The target is an AbrB/MazE/SpoVT family DNA-binding domain-containing protein from Nitrosopumilales.

Target sequence: MPRLQCISRTKKEIYGIQRHDSYNITIPYTVATELKLKDAAILYGTASEKTRIIRLHAKASKDSVPVKIRLRLTKTYRNQKYYSAKITVPIKFIKLLSLSNESLDIFCHKDSIMIKPEKH

Starting binder sequence: EFALLRFLLSDESNIPALFDFIDDLIDEYADDDFDEEDEEVFESPEEIERYFNDLVDRLFRRYERRGGGSREEFIRRVRDRLTDFAERVLARQ

Predicted complex (target, then binder):
Amino acid sequence: MPRLQCISRTKKEIYGIQRHDSYNITIPYTVATELKLKDAAILYGTASEKTRIIRLHAKASKDSVPVKIRLRLTKTYRNQKYYSAKITVPIKFIKLLSLSNESLDIFCHKDSIMIKPEKH
Amino acid sequence: EFALLRFLLSDESNIPALFDFIDDLIDEYADDDFDEEDEEVFESPEEIERYFNDLVDRLFRRYERRGGGSREEFIRRVRDRLTDFAERVLARQ
């Protein structure tokens, strides 16, 4: 089950030590394959506070945020190639939805990717 | 150590989902200075099993360095995650 991965980095700034967090997820290969995602592809994210769902769309809209897909070939089984598809989640979505280091349900719906916290 | 892995590998249709599980496991335990690995190439399920066992050992070293518990405790955590994964795979039919 995919998880929201928080990467914490400490930077020394002019005003002292500051902590910077970034949040990553790995898109399941099965979802990435269904959408035929390519390295460096741009999807356009929106977030719904009411449902706590992030959607990544193929087309931009007024309130969407661009999200870059990072593909890396990680495994080959016989002649089948498998890629890791990663994204960095926009911080505004993390704050808006109050997301934490939690398990996520990630799936393809039509031409978009749905990302939501897994039920407890 | 991981009898469920052998069971899952007996059906090669499980391999794509298993690779996603492995990526999730790496993401959970290898956050700090764990180097991203070069591409792994497998010709058989046995090579995947060997890789998984080696990966678990490498992930344990990071778990231990971060103040985690014993190797046996870590193996138990991984086995629990693998059990949950296997249950989901079997429910798909």

All structures and binding outcomes described here are computed predictions, with no affinity measurements behind them.

## Trial 1: V41→E

The binder substitution V41→E is predicted to leave binding essentially unchanged. Valine and glutamate both only graze target T76 from this strand position. Binder E39 loses its packing against target T74 at no evident cost, and the starting design remains the parent sequence.

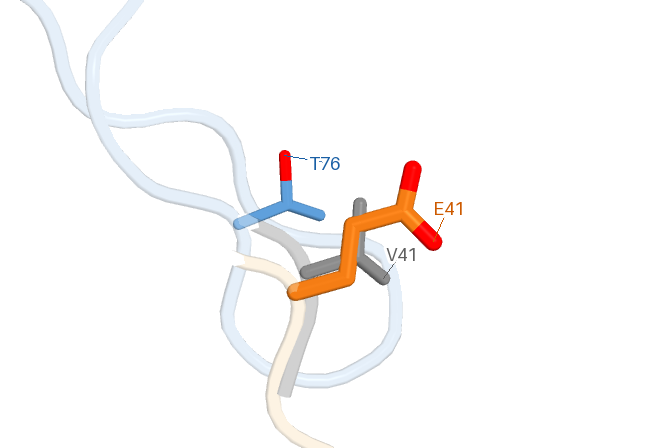
V41→E beside target T76, with the old side chain in gray, the new one in orange and target residues in blue. Throughout, dashed lines are the polar contacts of just the one model drawn; the description keeps to bonds found in a majority of the models.

## Trial 2: E43→K

E43→K has no appreciable effect on predicted binding and is not kept. This loop residue hydrogen-bonds to target R78 through its backbone, which lysine does equally well despite the reversed charge.

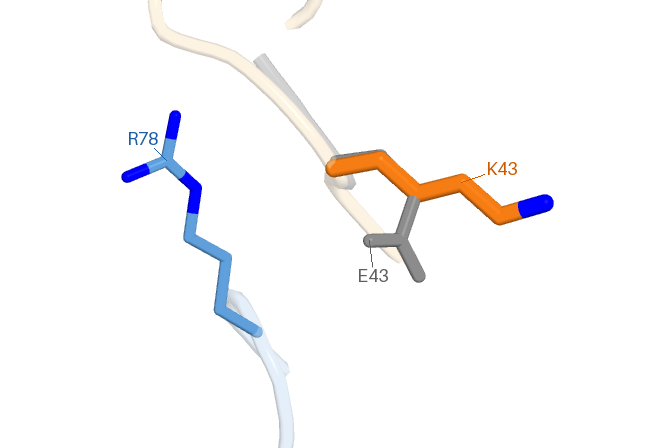
E43→K beside target R78.

## Trial 3: F19→N and D24→L

Together, F19→N and D24→L are predicted to impair binding severely, and both are discarded. In the parent sequence, these helix 2 residues touch different patches: F19 packs against target K75, Y77 and Y82, while D24 rests on target M1 and hydrogen-bonds to its backbone. The variant cannot be placed reliably on the target. Losing the aromatic ring is a plausible cause, but this trial cannot separate the substitutions.

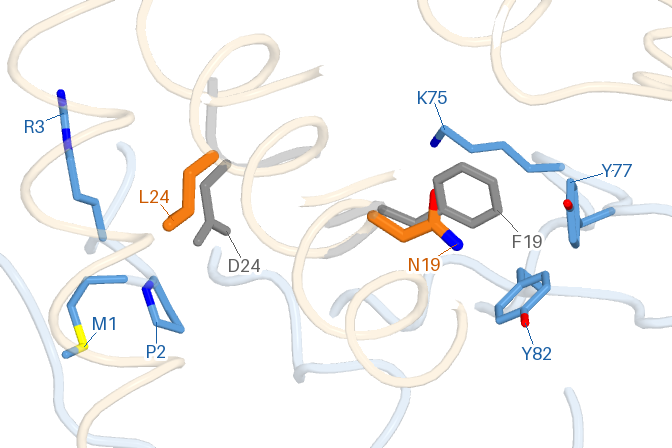
F19→N and D24→L overlaid on the parent pose, with target M1, P2, R3, K75, Y77 and Y82.

## Trial 4: P16→R and E39→K

A large impairment of binding is predicted for P16→R with E39→K, so neither is retained. Binder P16, in helix 2, ordinarily lies against target Y82. Loop residue E39 packs along target L73, T74 and K75 and hydrogen-bonds to T76. No dependable model of the new complex emerges. Added positive charge may suit this basic surface poorly, though either substitution could be responsible.

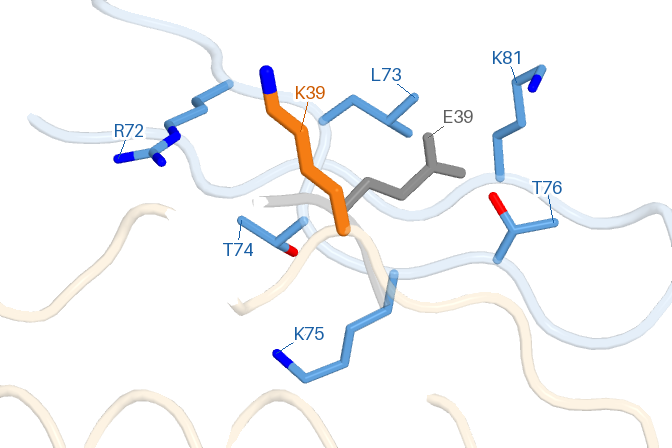
E39→K overlaid on the parent pose, with target R72 through T76 and K81.

## Trial 5: D31→L

With D31→L, predicted binding stays about the same. The loop aspartate has no persistent target contact, and leucine merely brushes target Q5, probably burying too little surface to matter. The parent sequence stands.

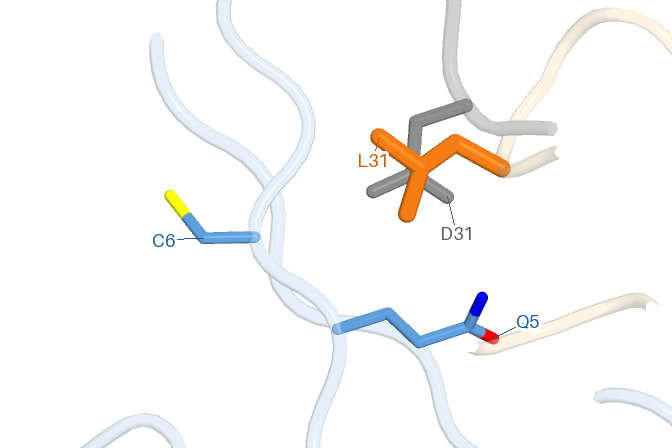
D31→L near target Q5 and C6.

## Trial 6: D11→N and D24→F

The pair D11→N and D24→F is predicted neither to improve nor to impair binding, and is set aside. Loop position 11 makes no lasting target contact with either side chain. At position 24, phenylalanine gives up the hydrogen bond to target M1 but packs against both M1 and P2, possibly an even exchange.

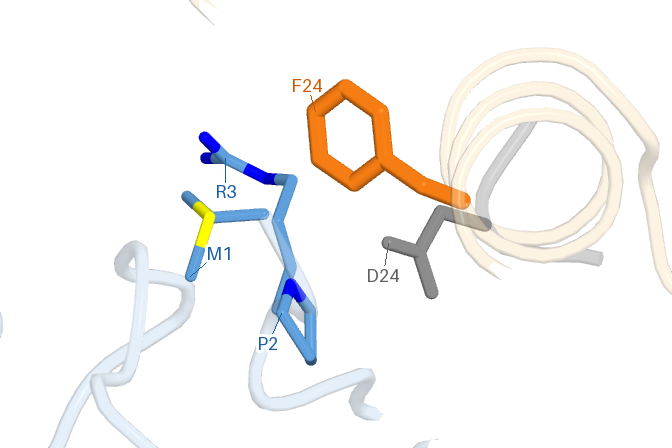
D24→F with target M1, P2 and R3.

## Trial 7: D24→A

D24→A is predicted to improve binding, and the variant becomes the parent sequence. Alanine still packs against target M1 but cannot form the aspartate's hydrogen bond, so the contacts alone do not explain the gain. Alanine favors helices and avoids burying a charge against methionine. Since the phenylalanine variant gains nothing, small size may matter as well as nonpolar character.

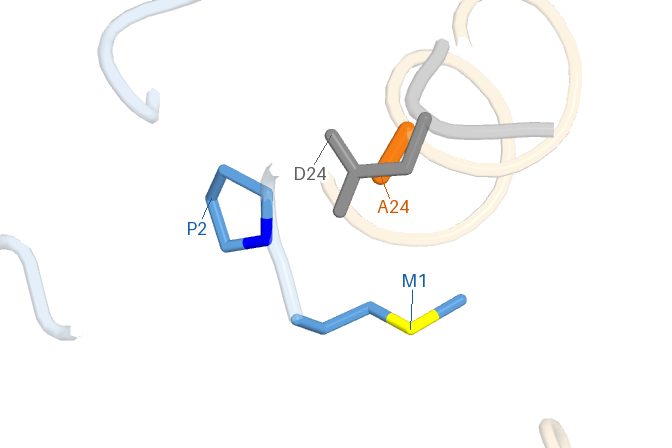
D24→A with target M1 and P2.

## Trial 8: E43→K

Tried on the new parent sequence, E43→K again makes little difference to predicted binding. The backbone hydrogen bond to target R78 persists, reinforcing the inference that side-chain charge matters little here. E43 stays.

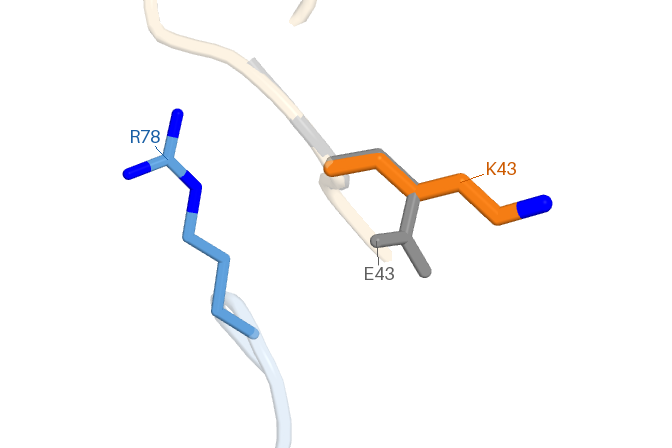
E43→K next to target R78.

## Trial 9: V41→N

Predicted binding is indifferent to V41→N, which is not adopted. Asparagine, like valine and glutamate, only skims target T76. Nonpolar, acidic and neutral polar side chains thus appear interchangeable at this position.

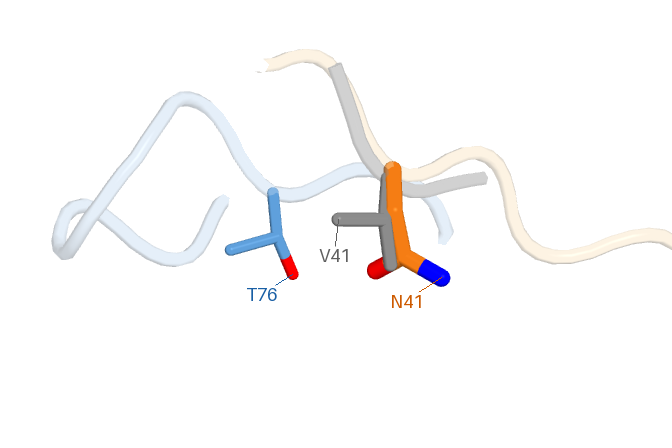
V41→N next to target T76.

## Trial 10: F19→A

On its own, F19→A is predicted to impair binding drastically, and F19 is retained. A methyl group cannot replace the ring that spans target K75, Y77 and Y82, and the modelled binder no longer settles into a well-defined position. This substitution isolates F19 as an anchor and suggests that its loss could suffice to explain trial 3.

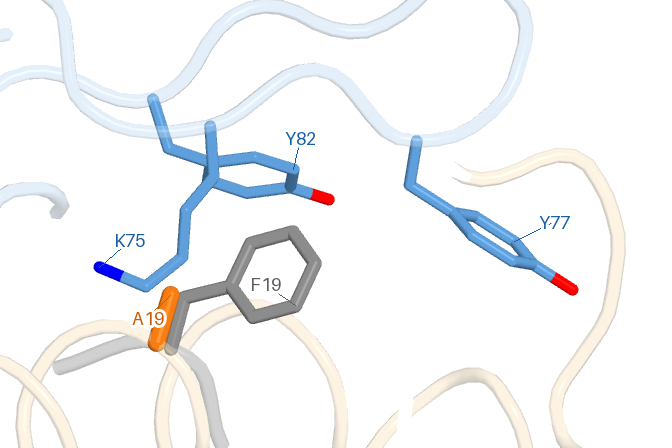
F19→A overlaid with target K75, Y77 and Y82.

## Trial 11: D20→I and D23→E

Combining D20→I with D23→E in helix 2 is predicted to impair binding greatly, and the parent sequence is kept. Binder D20 packs against target P28 and Y29 and hydrogen-bonds to the Y29 and T30 backbone and the T30 side chain. Isoleucine maintains none of these contacts. At position 23, the longer glutamate trades a salt bridge with target K75 for a hydrogen bond to S84. Binder E28 also loses its packing on target R3. Short carboxylates seem to suit this region, although the cost cannot be divided between the substitutions.

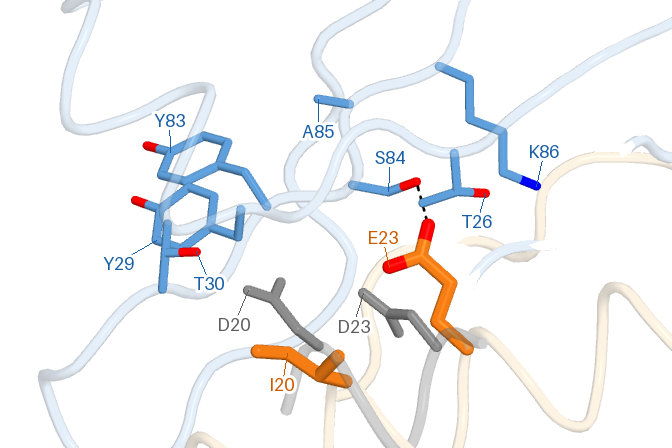
D20→I and D23→E with target T26, Y29, T30 and Y83 through K86.

## Trial 12: I22→V

Shortening the side chain with I22→V leaves predicted binding much as it is. Both residues touch target K75 only lightly from helix 2. Binder F19 loses its packing on target Y77 without an evident penalty. The substitution is not carried forward.

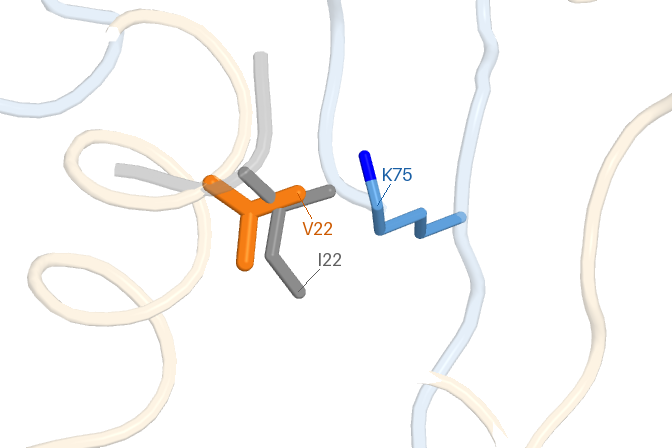
I22→V beside target K75.

## Trial 13: E40→V and R88→P

Binding is predicted to improve with E40→V and R88→P, and both enter the parent sequence. Strand position 40 keeps its backbone hydrogen bonds with target T74 and T76, and valine's preference for β-strands may stabilize that pairing. In helix 4, proline removes the salt bridge from binder R88 to target E118 and makes no stable target contact. The contacts offer no direct explanation for the gain, and neither substitution can be credited alone.

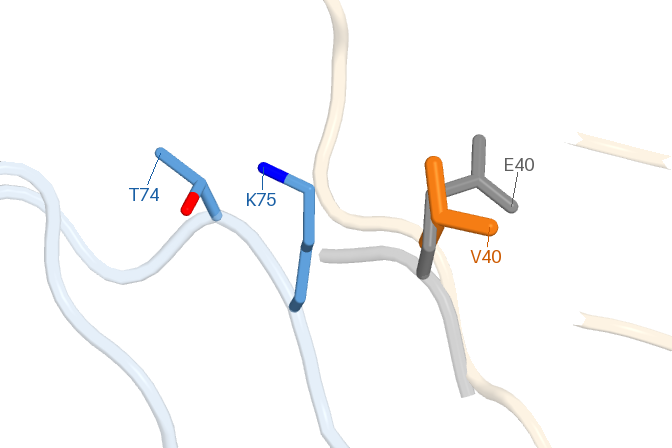
E40→V with target T74 and K75.

## Trial 14: A17→Y

A17→Y is predicted to improve binding and is carried forward. From helix 2, alanine scarcely reaches target T30, whereas tyrosine packs against it. Binder D20 also gains packing on T30. The larger side chain probably extends the buried surface beside the hydrogen bonds made by D20.

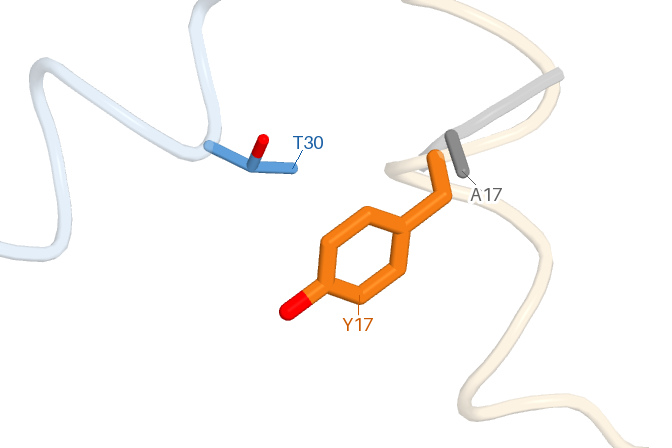
A17→Y beside target T30.

## Trial 15: D32→P

No real change in binding is predicted for D32→P, and the parent sequence is unaltered. Neither residue engages the target consistently from this loop. Binder D23 picks up packing against target Y82, without apparent benefit.

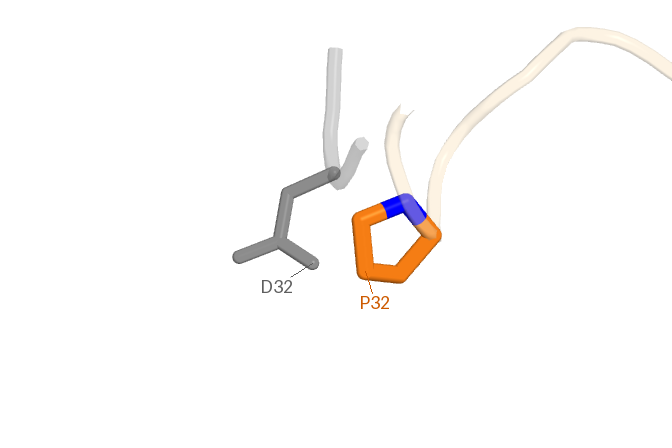
D32→P, with no target residue near enough to be drawn.

## Trial 16: F19→L and E43→L

F19→L with E43→L is predicted to impair binding sharply, and both are dropped. L43 preserves the backbone hydrogen bond to target R78. L19 still packs against target K75 and Y82, but loses the Y77 contact and the backbone hydrogen bond to Y82 that F19 makes in the parent sequence. Binder D20 also loses its hydrogen bonds and packing with Y82. New packing by binder P16, D20 and I22, on target Y82, Y29 and K75 respectively, does not compensate.

Earlier trials make position 19 the likelier cause, though it is not isolated here. Because losing the Y77 contact is tolerated in trial 12, the wider disturbance around Y82 may matter more.

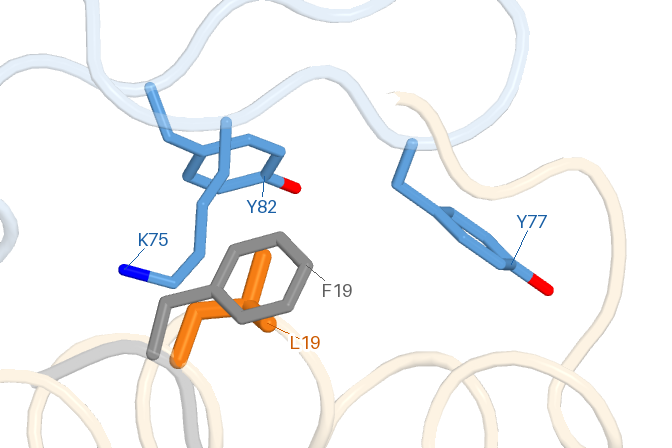
F19→L with target K75, Y77 and Y82.

## The final design

The best design is that of trial 14, carrying A17→Y, D24→A, E40→V and R88→P. It is predicted to bind far better than the starting design, with a confidently modelled interface.

Final binder sequence: EFALLRFLLSDESNIPYLFDFIDALIDEYADDDFDEEDEVVFESPEEIERYFNDLVDRLFRRYERRGGGSREEFIRRVRDRLTDFAEPVLARQ

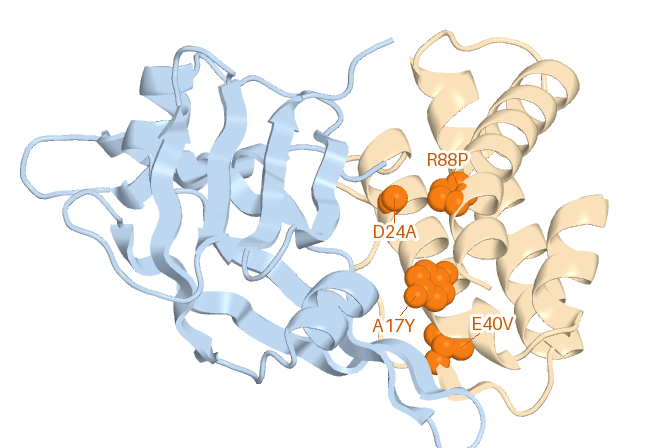
The final complex, with the target in pale blue, the binder in pale orange and substituted side chains as orange spheres.

The predictions favor a binder that presents a helix and a short strand to this target. On the helix, they favor phenylalanine at 19 against target K75, Y77 and Y82, a large side chain such as tyrosine at 17 against T30, and a small nonpolar one at 24 against M1 and P2. The aspartates appear worth keeping, with D20 hydrogen-bonding to target Y29, T30 and Y82, and D23 pairing with K75.

On the strand, binder V40 and F42 pair through their backbones with target T74, T76 and R78, while F42 also packs against K75 and Y77. Acidic binder residues complement the surrounding positive charge, E12 meeting target R78, and E36 and E37 meeting R72. Binder positions 22, 31, 32, 41 and 43 tolerate the single substitutions tried.

Above all, the predictions argue against replacing F19 with a smaller, nonaromatic residue. On the evidence of paired substitutions, they also disfavor disturbing D20 and D23 together or placing positive charges at both 16 and 39.